# Shaping a nanobody against a bacterial tRNA methyltransferase

The surface we are looking at spans a strand, its neighbouring loops and nearby helices, mixing aromatic side chains with polar groups. It belongs to our target, a bacterial tRNA (cytidine(34)-2'-O)-methyltransferase, and a nanobody covers it with all three CDR loops. Every structure and outcome here is computed, with no experiment behind it.

Target: MFHIVLYQPEIPPNTGNIIRLCANTGAQLHLIHPLGFSLQEKALRRAGLDYHEWACISQYENWDTFILQHQQKQIYACSASAEKCYSKVQYASEDMFLFGPESNGLPKEIVQKFTSLFIPMREHNRSLNLSNAVAVILYEAWRQLGFT

Starting nanobody: EVQLVESGGGLVQPGGSLRLSCAASGFTDGLLAMAWFRQAPGKEREGVSGIVTIIDITYYADSVKGRFTISSDNAKNTVYLQMNSLRPEDTAVYYCARSTVLNPGILEPEYVGYWGKGTLVTVSS

Folding the sequences together gives this model.
């Protein structure tokens, strides 16, 4: 099982799409507060999430609470400025993929603590939508394990 | 800044009732996933009941099903445990807890992110 970690996500539809992605792939989703929206927001609830999709969510009031519970896990920070291409890393079960807020990305002090990954782009000054970036990295990692 | 404050504990006779309250503060997105645990003398802390407020689902330990009822008042950020038909075996310190998970693991102590300080319930003649 892989883990997706969203640090202070801001846009409800992106998080809603990622919840469905995690439920469909068996990945666990970790939400680090504060969010830019409420999980109880009607727009998110109208996305049609069922019990199984909600059951895949873990949530944490802050970074420190999250990292204390997961300090022994391999964490990869996803950043456009990273030097390692996501497809050149060998992943293992229980690996965690950390993504920042849509507006500004991860704080530098967090990125600096982990191996960081980029997704190749034809234009260096653009980034993927958060839910697309998560899907790209998660499916490559899952492919390496033979989709098991 | 995050606080969970239990109240309502006390001494009650077998067959009696108590209602515990837990006032929660400092959480950015309300209650979400709250539970009651208890610890009897010489025993490990065990899950009693949990509520996932966003999907309105409740969980109970087998030992309390039919006697205890968990509920919430989301406007007041408060969780309640109504305890009926109390037995001497229910004597314990009762703890309010905030879980990191939105699933049956809510009754497992390893998924607790925040603990309250506890309130003592004594069931005795």
């Amino acid at each position: 099982m892989f883990h997706i970690v969203l640090y202070q996500p801001e846009i409800p539809p992106n998080t809603g799409n990622i919840i469905r992605l995690c439920a469909n792939t068996g990945a666990q989703l970790h939400l680090i507060h504060p969010l830019g929206f409420s999980l109880q927001e009607k727009a998110l609830r109208r996305a049609g999430l069922d019990y199984h999709e909600w059951a895949c969510i873990s949530q944490y009031e802050n970074w420190d609470t999250f990292i204390l519970q997961h300090q022994q896990k391999q964490i990869y920070a996803c950043s456009a400025s990273a030097e390692k291409c996501y497809s050149k890393v060998q992943y293992a079960s229980e690996d965690m993929f950390l993504f920042g807020p849509e507006s500004n990305g991860l704080p530098k002090e967090i990125v600096q603590k982990f191996t960081s990954l980029f997704i190749p782009m034809r234009e260096h000054n653009r980034s993927l939508n958060l839910s697309n970036a998560v899907a790209v990295i998660l499916y490559e990692a899952w492919r390496q394990l033979g989709f098991t | 800044e995050v606080q969970l404050v239990e109240s309502g504990g006390g001494l009650v006779q077998p067959g009696g009732s108590l209602r515990l309250s837990c006032a929660a503060s400092g959480f950015t997105d309300g209650l979400l996933a709250m539970a009651w645990f208890r610890q009897a003398p010489g025993k490990e802390r065990e899950g009693v009941s949990g509520i996932v407020t966003i999907i309105d689902i409740t969980y109970y330990a087998d030992s309390v099903k039919g006697r205890f009822t968990i509920s919430s008042d989301n406007a007041k950020n408060t969780v309640y445990l109504q305890m009926n038909s109390l037995r001497p075996e229910d004597t314990a310190v009762y703890y309010c807890a905030r879980s990191t998970v939105l699933n049956p693991g809510i009754l497992e102590p390893e998924y607790v992110g925040y603990w309250g300080k506890g309130t003592l319930v004594t069931v005795s003649s």

Numbering runs sequentially along each chain, without an antibody scheme. Substitutions are always in the binder, and each variant is built on the current lead, initially this starting design.

## 1. Leu32→Phe/Ile57→Tyr

This variant is predicted to engage the target far less tightly than the current lead. In the lead, binder Leu32 rests against target Leu39, Gln40 and Gln59, and binder Ile57 against target Tyr51. With rings at both positions, no reliable pose emerges. Crowding is possible, but we cannot say where.

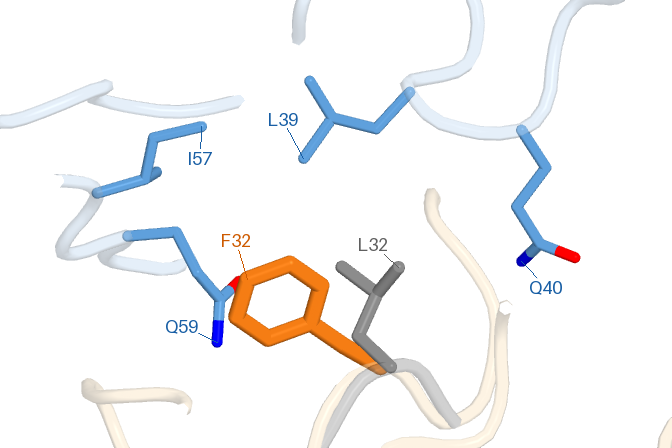
Leu32→Phe overlaid on the earlier pose, old side chain gray and new orange, with target Leu39, Gln40, Ile57 and Gln59 in blue. Here and below, any dashes link polar atoms that lie close in one sampled model; the discussion ignores those that don't recur across predictions.

## 2. Gly26→Asn/Ile54→Lys/Arg98→Lys

These substitutions seem to hurt predicted binding badly, leaving the placement uncertain. Binder Gly26 only grazes target Glu61, while Arg98 forms a salt bridge with it. Binder Ile54 lies against target Leu39, Gln40 and Trp54, with its backbone bonded to Arg45. Lysine may suit that partly greasy site poorly, though its effect is not isolated.

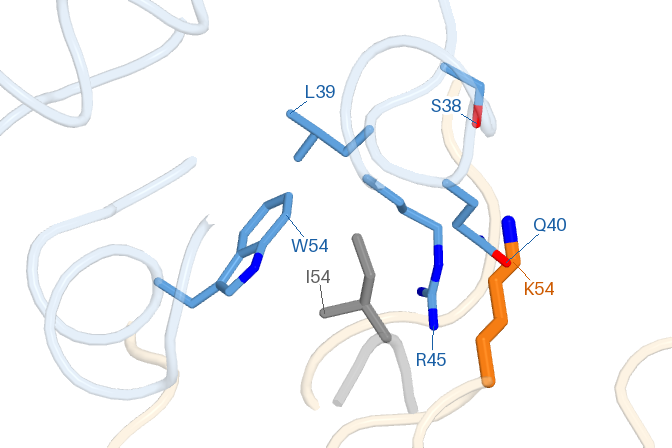
Ile54→Lys overlaid on the earlier pose, near target Leu39, Gln40, Arg45 and Trp54.

## 3. Asp29→Ser/Tyr59→Asn

Modelling suggests this pair makes a much weaker binder. Binder Asp29 hydrogen-bonds to target Ser38 and the Leu39 backbone, and binder Tyr59 to target Tyr51. The shorter replacements may not reach those partners, and no convincing complex forms.

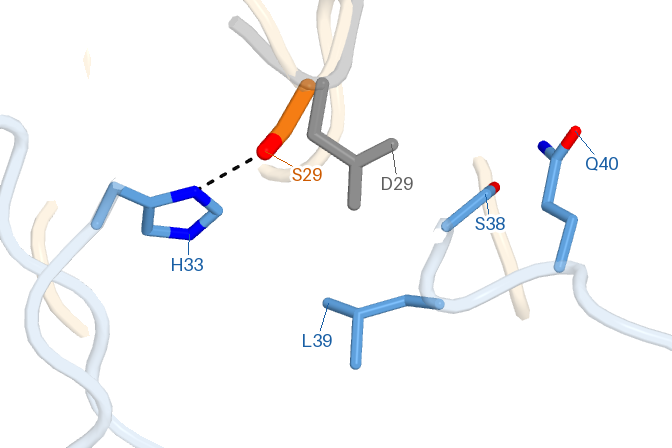
Asp29→Ser beside target His33, Ser38, Leu39 and Gln40.

## 4. Leu32→Asp/Ile57→Met

Predicted binding deteriorates sharply, with no dependable pose. Aspartate puts a charge where binder Leu32 meets target Leu39, which is plausibly costly. However, methionine also replaces the isoleucine against target Tyr51, so either could be responsible.

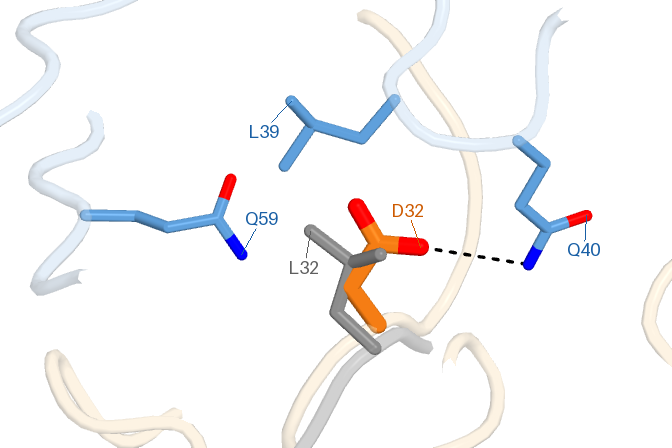
Asp replacing Leu32, near target Leu39, Gln40 and Gln59.

## 5. Asp29→Leu/Gly113→Leu

All told, this variant is expected to bind far more weakly. Leucine cannot make the side-chain hydrogen bonds of binder Asp29, and it adds bulk where binder Gly113 skims target Gln69. The model finds no trustworthy arrangement.

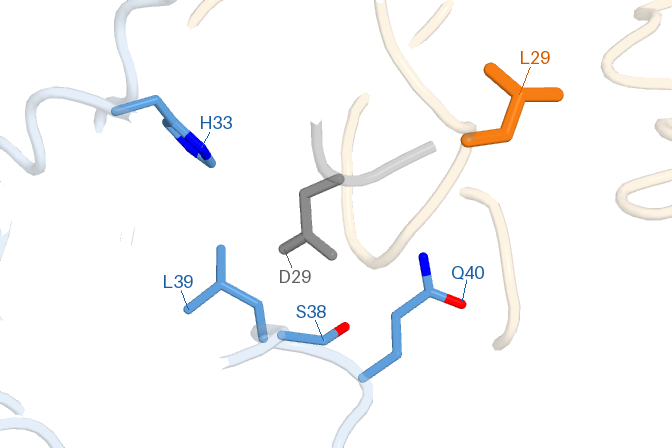
Asp29→Leu overlaid on the earlier pose, beside target His33, Ser38, Leu39 and Gln40.

## 6. Ile57→Val

Modelled with the target, this variant looks about as good as the current lead. The shorter valine loses steady contact with target Tyr51, suggesting that this contact contributes little. We keep the starting design.

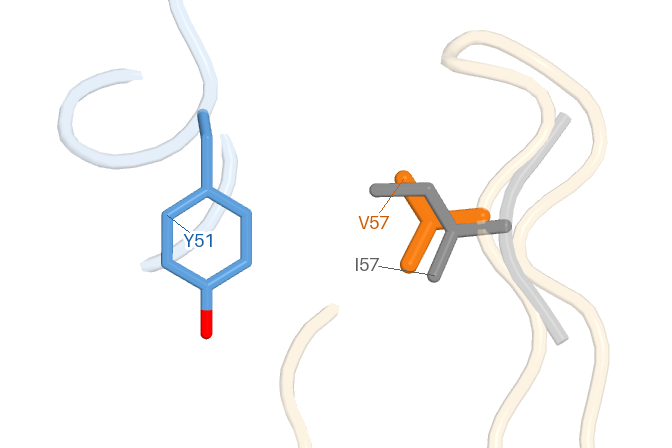
Ile57→Val beside target Tyr51.

## 7. Thr28→Tyr

The binder bearing Tyr28 is predicted to engage the target more tightly. Threonine hydrogen-bonds to target His33; tyrosine instead lies against His33, Pro34 and Glu61, keeping the backbone bond to Glu61. The ring's broader surface probably explains the gain, even though binder Leu32 slips off target Leu39 and Gln40. This becomes the current lead.

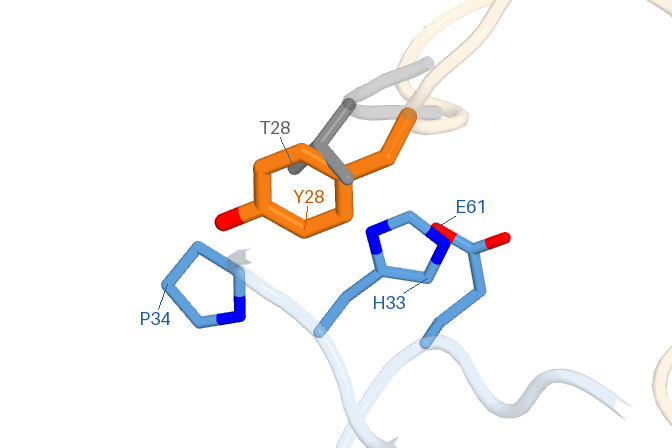
Thr28→Tyr with target His33, Pro34 and Glu61.

## 8. Phe27→Asn/Asp29→Val

This pair appears very damaging to predicted binding, and the pose becomes unreliable. Asparagine removes the binder's ring against target Glu61, while valine removes the carboxylate bonded to target Ser38 and Leu39. Either loss could unsettle CDR1.

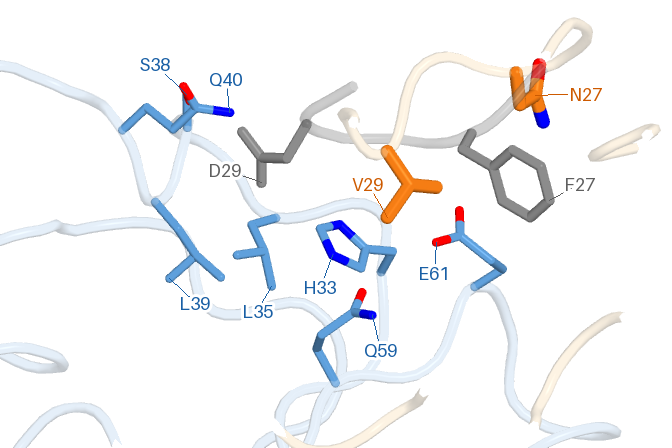
Asp29→Val and Phe27→Asn overlaid on the earlier pose, near target His33, Ser38, Leu39, Gln40 and Glu61.

## 9. Phe27→His/Leu102→Phe

These changes are computed to weaken binding greatly. Binder His27 loses the contact with target Glu61. Binder residue 102 leaves target Trp54 and Ile57 for Gln59 and Tyr60, moving its backbone bond from Ile57 to Gln59. Binder Tyr28 also loses target Pro34 and its bond to Glu61. The nanobody seems to shift, and we cannot assign that to either substitution.

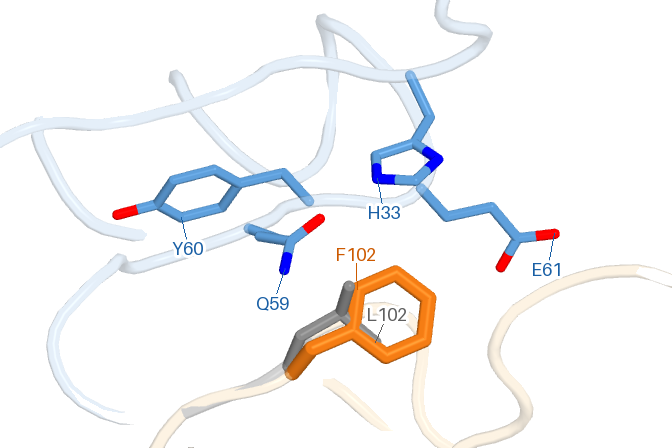
Leu102→Phe, with the old binder overlaid on the new pose, near target His33, Gln59, Tyr60 and Glu61.

## 10. Phe27→Tyr/Tyr111→His

Predicted binding declines. Binder Tyr27 only brushes target Glu61, and His111 loses a faint contact with target Gln69. Binder Tyr28 lets go of Glu61 too. Binder Val2 gains target Glu61 and Leu32 regains target Gln40, apparently without compensating.

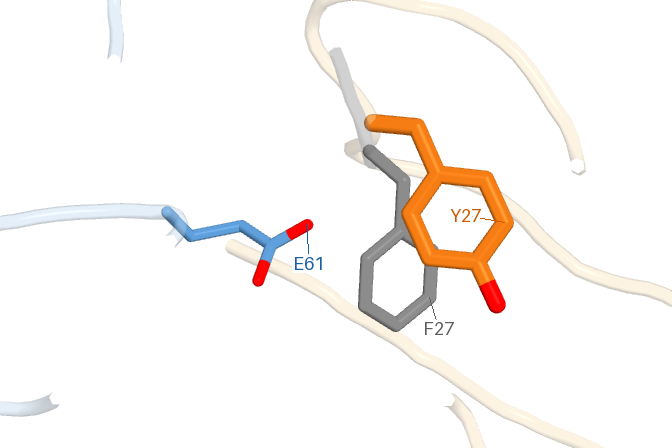
Phe27→Tyr beside target Glu61.

## 11. Leu102→Ile/Tyr111→Arg

Overall, we expect this variant to bind much more weakly, and it has no settled pose. Binder Leu102 sits against target Trp54 and Ile57, where isoleucine's branching near the backbone may fit badly. Arginine also adds charge near target Gln69, so the cause stays open.

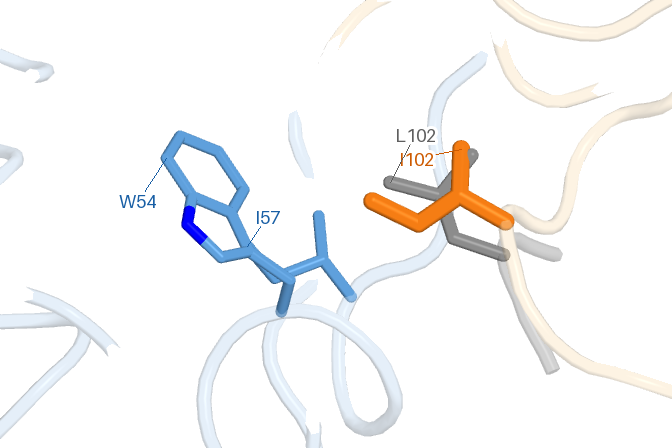
Leu102→Ile beside target Trp54 and Ile57.

## 12. Asp29→Ser/Tyr59→Ala/Tyr114→Leu

In the model, this looks like a far weaker binder, with no credible placement. All three substitutions remove hydrogen-bonding groups: binder Asp29 serves target Ser38 and Leu39, Tyr59 serves target Tyr51, and Tyr114 serves target Asn62 and Thr65. The losses may add up.

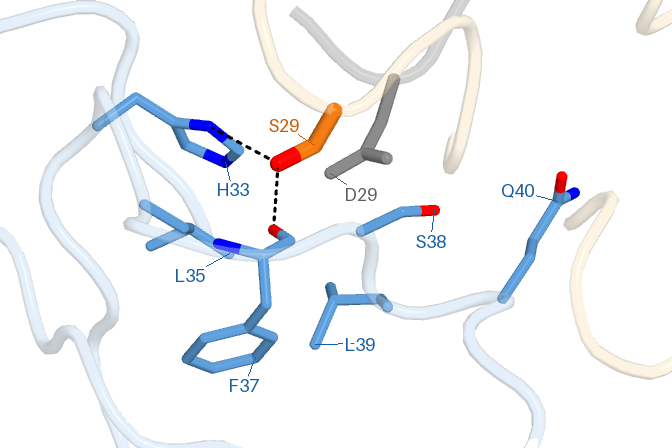
Asp29→Ser near target His33, Phe37, Ser38, Leu39 and Gln40.

## 13. Gly26→Ile/Leu102→Phe/Asn103→Gly

This variant is predicted to hold the target far less tightly, and its pose is uncertain. It adds bulk near target Glu61 and Trp54 and removes binder Asn103, which bonds to the backbone of target Ala55. Removing one glycine and introducing another could also reshape the loops.

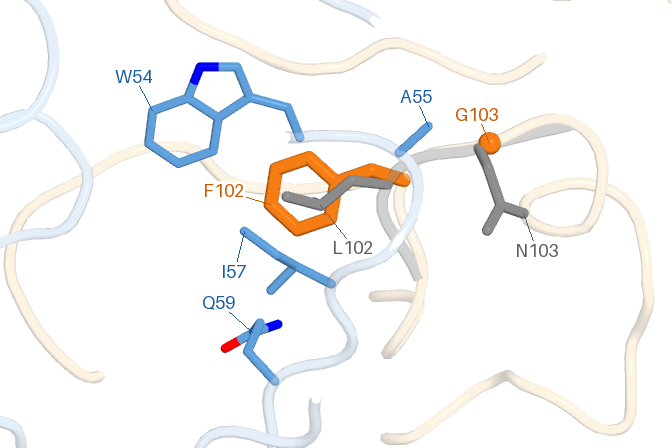
Leu102→Phe and Asn103→Gly overlaid on the earlier pose, near target Trp54, Ala55, Ile57 and Gln59.

## 14. Leu102→Phe/Asn103→His

This pair seems to help predicted binding. Binder Phe102 keeps target Trp54 and Ile57 and adds Gln59, while His103 stays against target Ala55. The hydrogen bonds from both positions disappear, as does binder Tyr28's packing on target Glu61. Broader packing may outweigh those losses, but Phe102 also appears in variants 9 and 13, so context matters. We carry both substitutions forward.

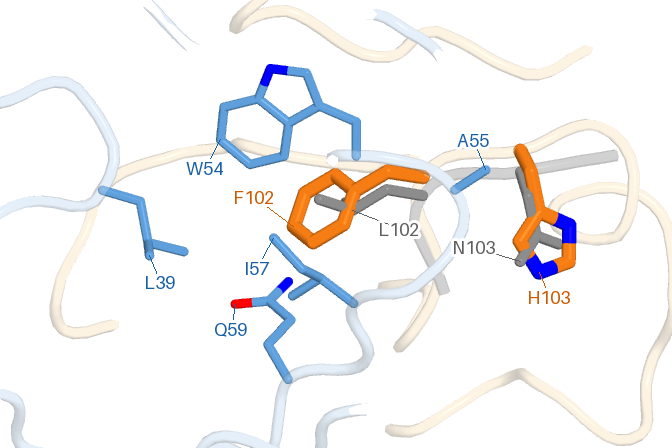
Leu102→Phe and Asn103→His with target Leu39, Trp54, Ala55, Ile57 and Gln59.

## 15. Ile57→Trp/Arg98→Ser/Glu108→Arg

Modelling suggests these substitutions strengthen binding. Binder Trp57 offers target Tyr51 a larger, aromatic surface, and Phe102 now reaches target Leu39. Ser98 gives up the salt bridge to target Glu61 and the hydrogen bond to Gln59, so neither is essential here. Binder residue 108 has no steady contact before or after. Better packing is plausible, although no single substitution can take the credit. We keep all three.

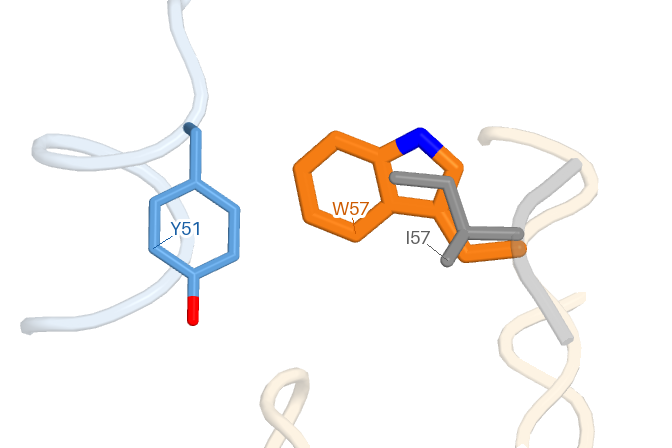
Ile57→Trp beside target Tyr51.

## What this surface asks for

The best design carries Thr28→Tyr/Ile57→Trp/Arg98→Ser/Leu102→Phe/Asn103→His/Glu108→Arg. It has a confidently modelled interface and is predicted to bind far better than the start.

Final nanobody: EVQLVESGGGLVQPGGSLRLSCAASGFYDGLLAMAWFRQAPGKEREGVSGIVTIIDWTYYADSVKGRFTISSDNAKNTVYLQMNSLRPEDTAVYYCASSTVFHPGILRPEYVGYWGKGTLVTVSS

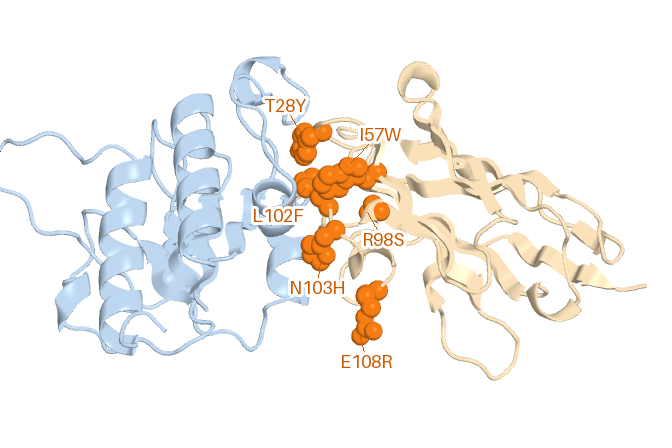
The final complex, target pale blue and binder pale orange, with side chains that differ from the start as orange spheres.

The predictions favor aromatic packing around retained polar anchors. In CDR1, that means Phe27 against target Glu61, Tyr28 over target His33 and Pro34, and Asp29 bonded to the target's Ser38–Gln40 loop. Only Tyr28's benefit is shown in isolation.

In CDR2, they favor hydrophobic Ile54 and Ile55 against target Trp54, while binder position 57 accepts valine or, in combination, tryptophan. In CDR3, they favor Phe102 paired with His103, covering target Leu39, Trp54, Ala55, Ile57 and Gln59. Backbone bonds from binder Ser99 and Thr100 hold target Gln59, and binder Tyr114 bonds to target Asn62.

They disfavor replacing binder Phe27 or Asp29, enlarging Gly26, or putting charge at Leu32 or Ile54. Each of those changes comes with other substitutions, so treat them as cautions.